Student: The target is Protein FAM136A: MAEEQQNRLQNAIDTMVKSLERDNIRKMQGKMFRCSAQCCEDNGASMQQVHHCIERCHTPLAQAQSLVTNELERFQNRLARCTMHCNDKAKDSFDSGSKEAQVKAQLEGCVIKCAEEHMNLIPSMTKKLKDALAQADK

The starting minibinder is: MSLEEALGDAYEFLIKIFRTNEKAREKFLKAASRAEAGGGSSPEEIRREMREIEREFEEEIERYRRAYRA

Here is the predicted structure of the unmutated complex.
């Protein structure tokens, strides 16, 4: 039960990550390579201008790194807080005299709910990230 | 597997991808700096070096992609 929901969440995260890499990050990488190569083909540019040109070519990917890592870190922290709350509730039930089997069932149900709620956020998080990455790529 | 582990693999994969981009930038800048220092590189040698950098990092990214949950 909980293992099944954990696998579903993992698959949803994998789908999002593969989509972001394939559709956005990989294309930005290709642009960065082509942009950097063009910097070296400008016969009139000084080497200082070439260095500045290359730095400018990398800016969209540096922005993408910040956007993606910040959003994933925020998602991870929310999920961790949700599961910590489940453990706290299970401990309270155990300390109040609930049977071990009942406490374990309560904990499992709580964790399943955490996984479901966070899995439901992934479509909107994917859209938010794709929109932000497209903007950074301009 | 814990819920945190599911995110850890995804996070690690993306960090590796982004770190590869940082390494590529450093190599491009080093190539430009060697030409500035009077290395005497021809335009053809510079273009060859840029293609080699691109190939190297595309291969590295492909290795990460293959290792990340197929």
């Amino acid at each position: 039960m909980a293992e099944e929901q954990q696998n579903r969440l993992q698959n949803a995260i994998d789908t999002m990550v593969k989509s972001l890499e394939r559709d956005n990050i990989r294309k930005m990488q290709g642009k960065m390579f082509r942009c950097s190569a063009q910097c070296c083909e400008d016969n009139g540019a000084s080497m200082q201008q070439v260095h500045h040109c290359i730095e400018r070519c990398h800016t969209p990917l540096a922005q993408a790194q910040s956007l993606v890592t910040n959003e994933l870190e925020r998602f991870q922290n929310r999920l961790a807080r949700c599961t910590m709350h489940c453990n706290d509730k299970a401990k309270d039930s155990f300390d109040s005299g609930s049977k071990e089997a009942q406490v374990k069932a309560q904990l499992e149900g709580c964790v399943i709910k955490c996984a479901e709620e966070h899995m439901n956020l992934i479509p909107s998080m994917t859209k938010k990230l794709k929109d932000a990455l497209a903007q950074a790529d301009k | 597997m814990s819920l945190e582990e599911a995110l850890g693999d995804a996070y690690e994969f993306l960090i590796k991808i982004f770190r590869t981009n940082e390494k590529a930038r450093e190599k491009f800048l080093k190539a430009a700096s060697r030409a500035e220092a009077g290395g005497g590189s021809s335009p053809e040698e510079i273009r060859r070096e840029m293609r080699e950098i691109e190939r190297e990092f595309e291969e590295e990214i492909e290795r990460y992609r293959r290792a990340y949950r197929a």

Tutor: All structures and binding outcomes here are computed, not measured.

Student: The first step is R25H with I46L. In the binder's second helix, Arg25 forms a salt bridge with target Glu55 and touches His58; in its third, Ile46 meets target Cys40. Before I order this, does it hurt binding?

Tutor: No, it is predicted to help, and becomes the incumbent, our best design so far. His25 gives up the salt bridge and lies against target Ile54 and His58, while Leu46 keeps Cys40. A compact ring may suit this partly nonpolar patch, though either substitution could be responsible.

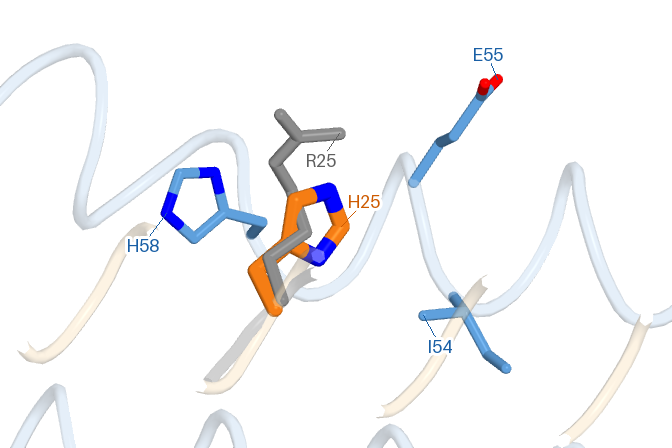
R25H beside target Ile54, Glu55 and His58, with the old side chain gray, the new orange and target residues blue. Each close-up shows one of several predicted models, with close polar atoms joined by dashes; only those that persist from model to model count as bonds in the text.

Student: Next come L7Y, N21S and F28L. Leu7, in the first helix, touches target Ile13, Leu72, Phe75 and Gln76. Binder Asn21 hydrogen-bonds to target Gln29 and touches Leu61; binder Phe28 meets target Met32, Phe33 and Ser36. True or false: binding strengthens.

Tutor: True, predicted binding improves, and all three carry forward. Tyr7 hydrogen-bonds to the backbone of target Leu72 and Glu73, which leucine's side chain cannot do. Ser21 keeps the Gln29 bond, and Leu28 retains only Phe33. The hydroxyl may help, but its effect isn't isolated.

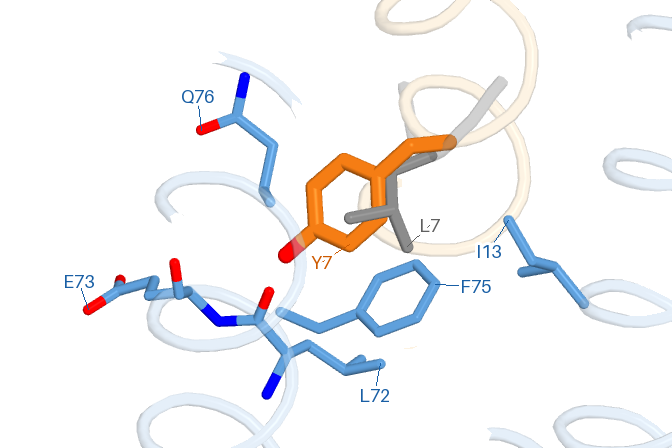
L7Y among target Ile13, Leu72, Glu73, Phe75 and Gln76.

Student: Binder Ile17 touches target Glu21 and Ile25, with a backbone hydrogen bond to Gln29. Would I17V lose grip?

Tutor: No, its modelled grip stays about the same, so the incumbent stands. The shorter valine loses Ile25 but keeps the rest, suggesting that contact is dispensable.

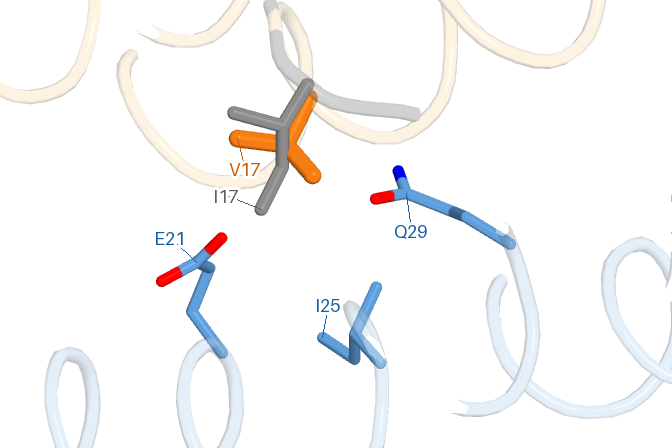
I17V near target Glu21, Ile25 and Gln29.

Student: How would binding shift with Y7L, A24M and R65Q? Tyr7 bonds to the target's backbone, Ala24 touches target Phe33, and Arg65 pairs with target Glu21 while lying near the like-charged Arg26.

Tutor: It is predicted to weaken, so these are dropped. Leu7 loses the backbone bonds, Met24 gains no new partner, and Gln65 trades the salt bridge for a hydrogen bond. Lost polar anchoring or a bulkier position 24 could explain it.

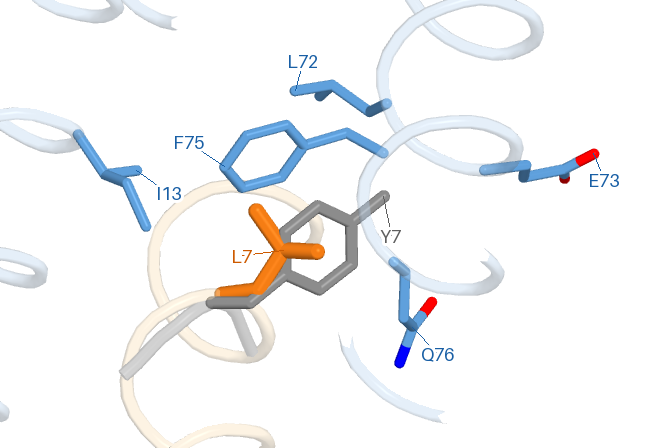
Y7L among target Ile13, Leu72, Glu73, Phe75 and Gln76.

Student: Predict the consequence of S2D, E4R and I17M. Binder Ser2 grazes target Gln6, binder Glu4 brushes target Gln76, Ala80 and Thr83, and Ile17 sits as before.

Tutor: Probably no change in engagement, and nothing is kept. Asp2 makes a backbone hydrogen bond with Gln6, Arg4 only skims Ala80, and Met17 loses Ile25, as valine does. The charge changes are probably too peripheral to matter.

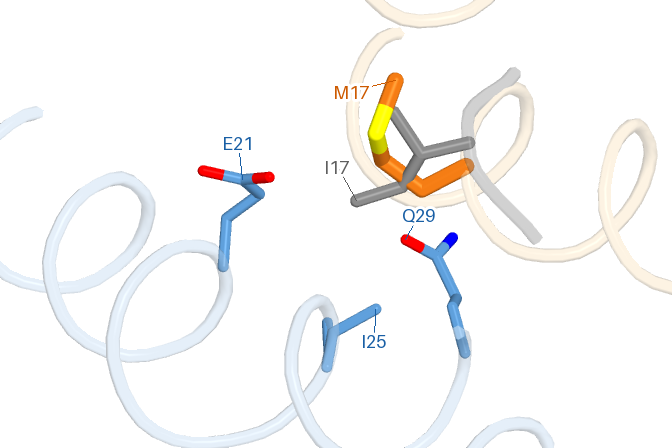
I17M near target Glu21, Ile25 and Gln29.

Student: Where do E4Q, F13K and L46V land relative to the incumbent? Glu4 is at the fringe, Phe13 rests on target Val17 and Glu21, and Leu46 on target Cys40.

Tutor: Below it in the predictions. Gln4 gains a hydrogen bond to target Gln76, but Lys13 finds no lasting partner and Val46 hardly reaches Cys40. Binder Tyr68 also loses target Asp14. Reduced hydrophobic coverage plausibly outweighs the new bond.

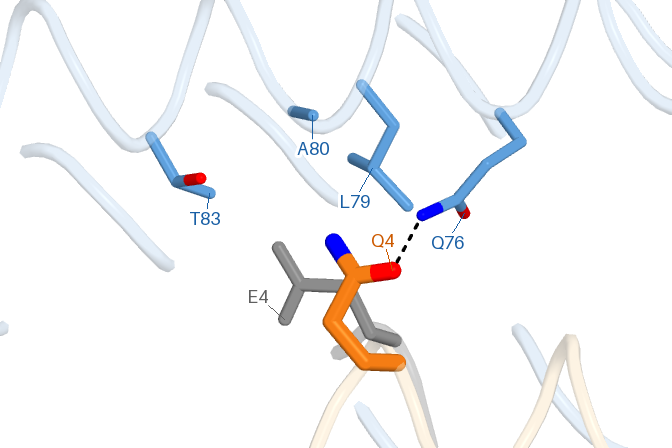
E4Q near target Gln76, Leu79, Ala80 and Thr83.

Student: Binder Pro43, in the third helix, has no regular target partner. Would P43K hurt binding?

Tutor: No, it is predicted to be essentially neutral, and isn't kept. Lys43 bonds to the backbone of target Asp42 and Ala45 and touches Met47. Flexible, exposed lysines may gain little from such bonds because water competes for them.

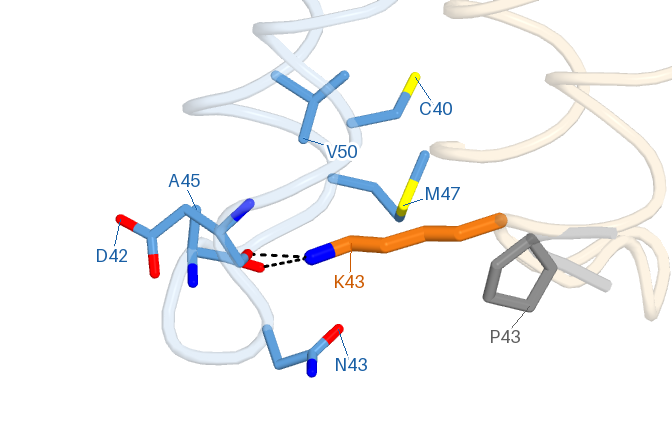
P43K near target Asp42, Ala45 and Met47.

Student: Binder Ala24 touches target Phe33, and binder Arg69 just brushes target Lys18. True or false: A24V with R69A strengthens binding.

Tutor: False; computed binding gets weaker, so the incumbent stays. Both positions keep their neighbours, though binder His25 loses target Met32. Valine branches near the backbone and favors helices less than alanine, so it may fit poorly, but the contacts don't settle this.

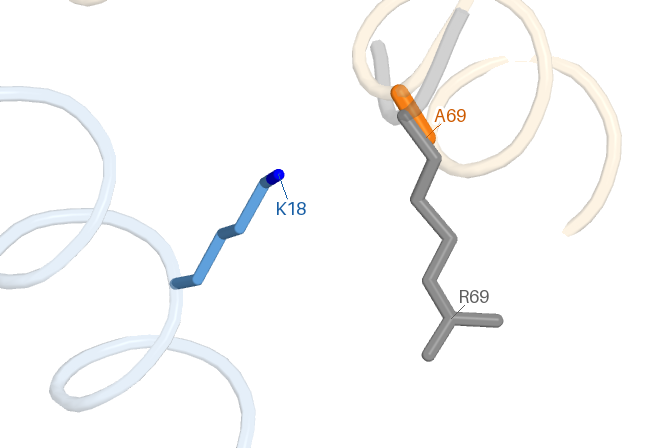
R69A near target Lys18.

Student: Would L14F with A24V lose grip? Binder Leu14 touches target Val17, and Ala24 faces target Phe33.

Tutor: Yes, its predicted grip loosens, and it is set aside. Phe14 spreads across target Val17, Leu20, Ile25, Val68 and Leu72, and Val24 still meets Phe33, but His25 again loses Met32. Broader contact doesn't guarantee a better fit. The recurring A24V is a suspect, though not tested alone.

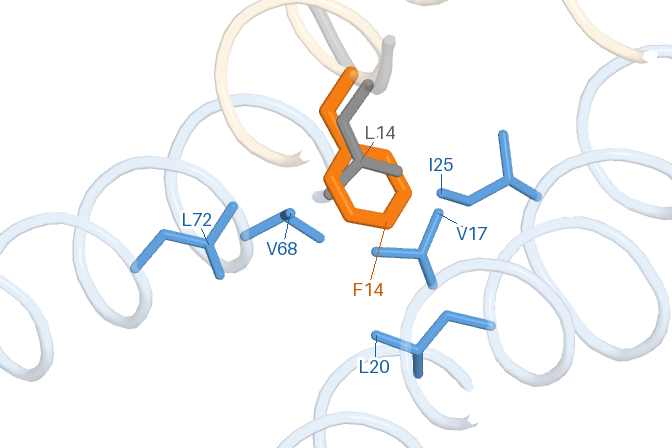
L14F among target Val17, Leu20, Ile25, Val68 and Leu72.

Student: How would A10G with L46F shift binding? Binder Ala10 lightly touches target Ile13 and Val17, and Leu46 meets target Cys40.

Tutor: It would probably not shift, so neither is kept. Gly10 only grazes Val17, while Phe46 reaches target Ile54 as well as Cys40. Position 46 seems to have room for a ring, although glycine's cost to the helix could mask a gain.

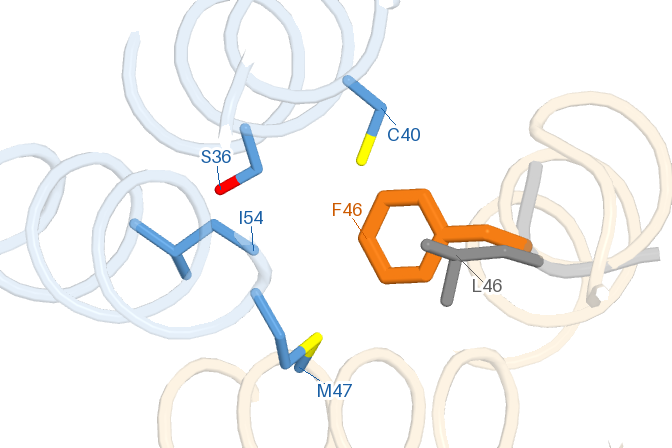
L46F near target Ser36, Cys40, Met47 and Ile54.

Student: Binder Ala6, in the first helix, touches target Gln10. Predict the consequence of A6F.

Tutor: Stronger engagement is predicted, making this the new incumbent. Phe6 lies against target Gln76 and Leu79. Its neighbours rearrange: binder Leu3 moves from target Gln6 and Leu79 to Leu72 and Glu73, and binder Met1 gains a backbone bond with Gln76. The ring probably covers nonpolar surface beyond alanine's reach and reseats this helix.

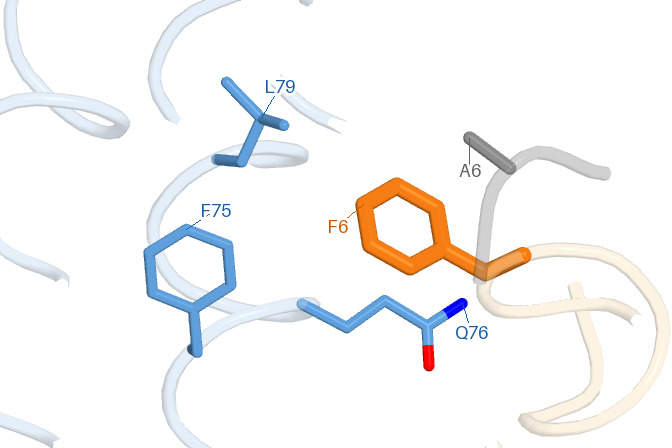
A6F near target Phe75, Gln76 and Leu79, with the old binder laid onto the new pose.

Student: Where do L3M, E22R and R47A land? Binder Leu3 touches target Leu72 and Glu73, Glu22 touches target His58, and binder Arg47 has no consistent partner.

Tutor: On par with the incumbent, by prediction, so it stays. Met3 and Arg22 keep the same partners, and Ala47 has none. Tolerating a charge reversal suggests that position 22 doesn't depend on charge pairing.

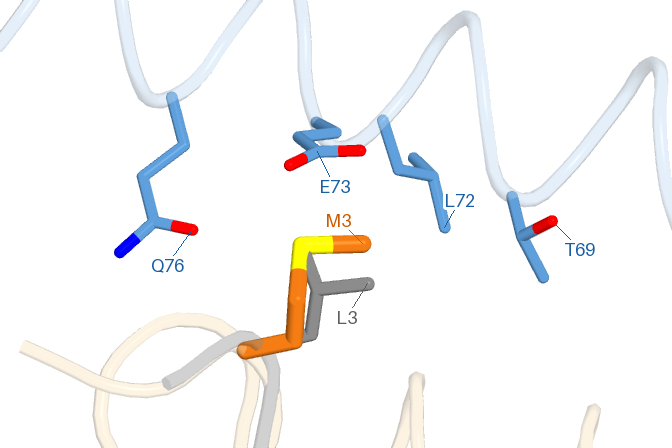
L3M near target Thr69, Leu72, Glu73 and Gln76.

Student: Does L3M with D9P hurt binding? Leu3 sits as before, and binder Asp9 makes no lasting target contact.

Tutor: No, the pair is modelled as neutral and left behind. Met3 keeps target Leu72 and Glu73, and Pro9 stays clear of the target. Proline usually disrupts helices; lying near the start of the second helix may excuse it.

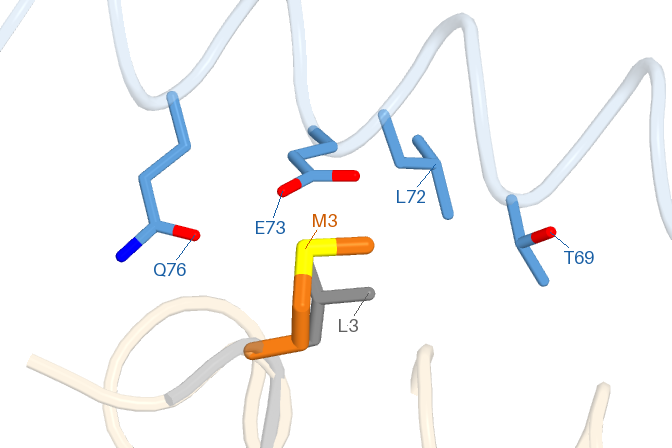
L3M near target Leu72 and Glu73.

Student: True or false: I17Q with R69Q strengthens binding. Binder Ile17 contacts target Glu21, Ile25 and Gln29, while Arg69 skims target Lys18.

Tutor: False; predicted binding is essentially unchanged, as is the incumbent. Gln17 loses Ile25 but adds a hydrogen bond to Gln29, and binder Gln69 stays marginal. Every variant at 17 keeps the backbone bond, which may explain its tolerance.

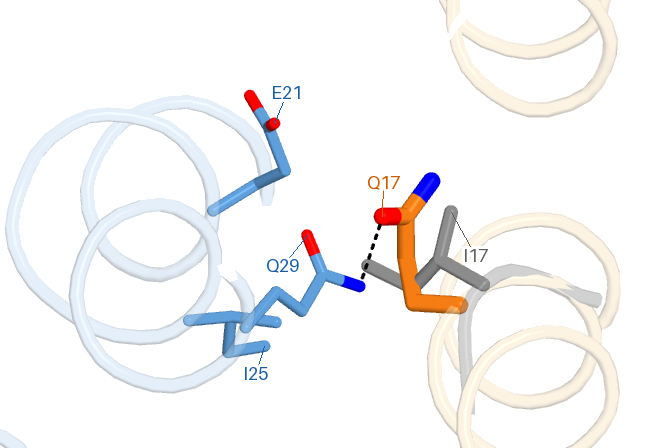
I17Q near target Glu21, Ile25 and Gln29.

Student: Would L3M, P43K and E58L lose grip? Leu3 touches target Leu72 and Glu73; binder Pro43 and Glu58 lack steady partners.

Tutor: No, the computed grip holds level, and none carries forward. Met3 adds target Thr69, and Leu58 stays out of contact. Lys43 now bonds to target Asn43, a change of partner that suggests a loose interaction.

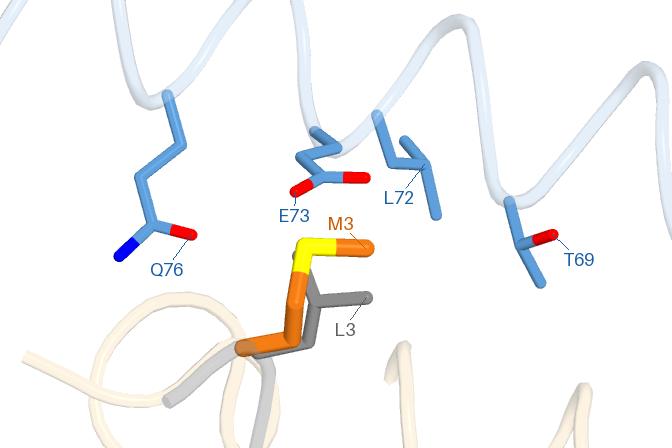
L3M near target Thr69, Leu72 and Glu73.

Student: How would F6T, F57L and Y68M shift binding? Phe6 covers target Gln76 and Leu79, and Phe57 target Gln29 and Phe33. Tyr68 hydrogen-bonds to target Asp14 and touches Val17 and Lys18.

Tutor: It would likely weaken, so the incumbent remains. Thr6 contacts target Phe75, Gln76 and Leu79, but with a much smaller side chain. Leu57 loses Gln29, and Met68 loses Val17 and the Asp14 bond. The rings probably supply useful surface, though the cost can't be divided among them.

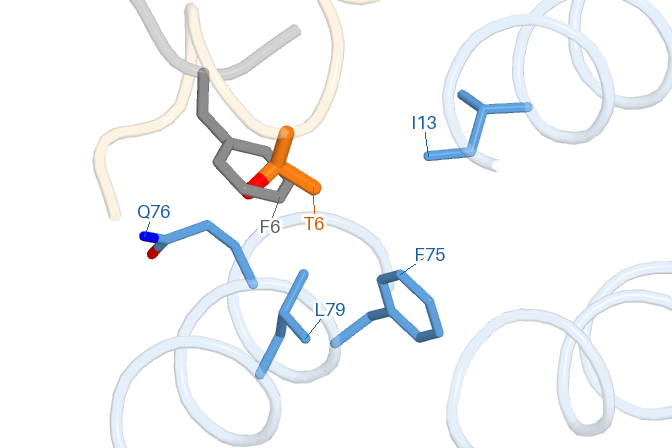
F6T near target Ile13, Phe75, Gln76 and Leu79.

Student: Binder His25 touches target Met32, Glu55 and His58 and bonds to the backbone of Ile54. Predict the consequence of H25Y.

Tutor: Probably no change in engagement, so histidine stays. Tyr25 loses Met32 and the hydrogen bond but lies against Ile54, Glu55 and His58. Either ring seems to serve.

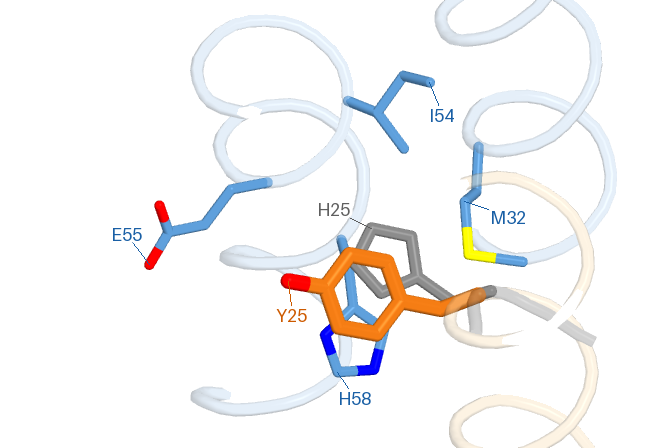
H25Y among target Met32, Ile54, Glu55 and His58.

Student: Which design is best overall, and what does this target want?

Tutor: The best carries A6F, L7Y, N21S, R25H, F28L and I46L. It is predicted to bind far better than the start, with a confidently modelled interface: MSLEEFYGDAYEFLIKIFRTSEKAHEKLLKAASRAEAGGGSSPEELRREMREIEREFEEEIERYRRAYRA

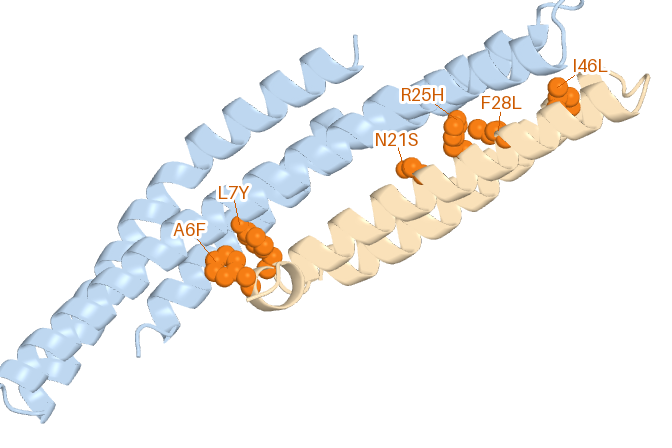
The final complex, with the target pale blue, the binder pale orange and side chains that differ from the start as orange spheres.

The predictions favor aromatic side chains along the target's helices. The clearest case is binder Phe6 against target Gln76 and Leu79. Evidence from combined substitutions also supports Tyr7 bonding to the backbone of target Leu72, Phe13 over target Val17, Phe57 by target Phe33, and Tyr68 reaching target Asp14.

They also favor histidine or tyrosine at binder position 25, leucine or phenylalanine at 46 against target Cys40, and Arg65 paired with target Glu21. Ser21 and Leu28 suffice opposite target Gln29 and Phe33, while binder positions 3, 17 and 43 tolerate the substitutions tried.

The predictions argue against stripping out those rings or enlarging Ala24, since every variant that enlarges it fares worse, though always alongside other changes. Extra hydrogen bonds at the edges bring no predicted gain.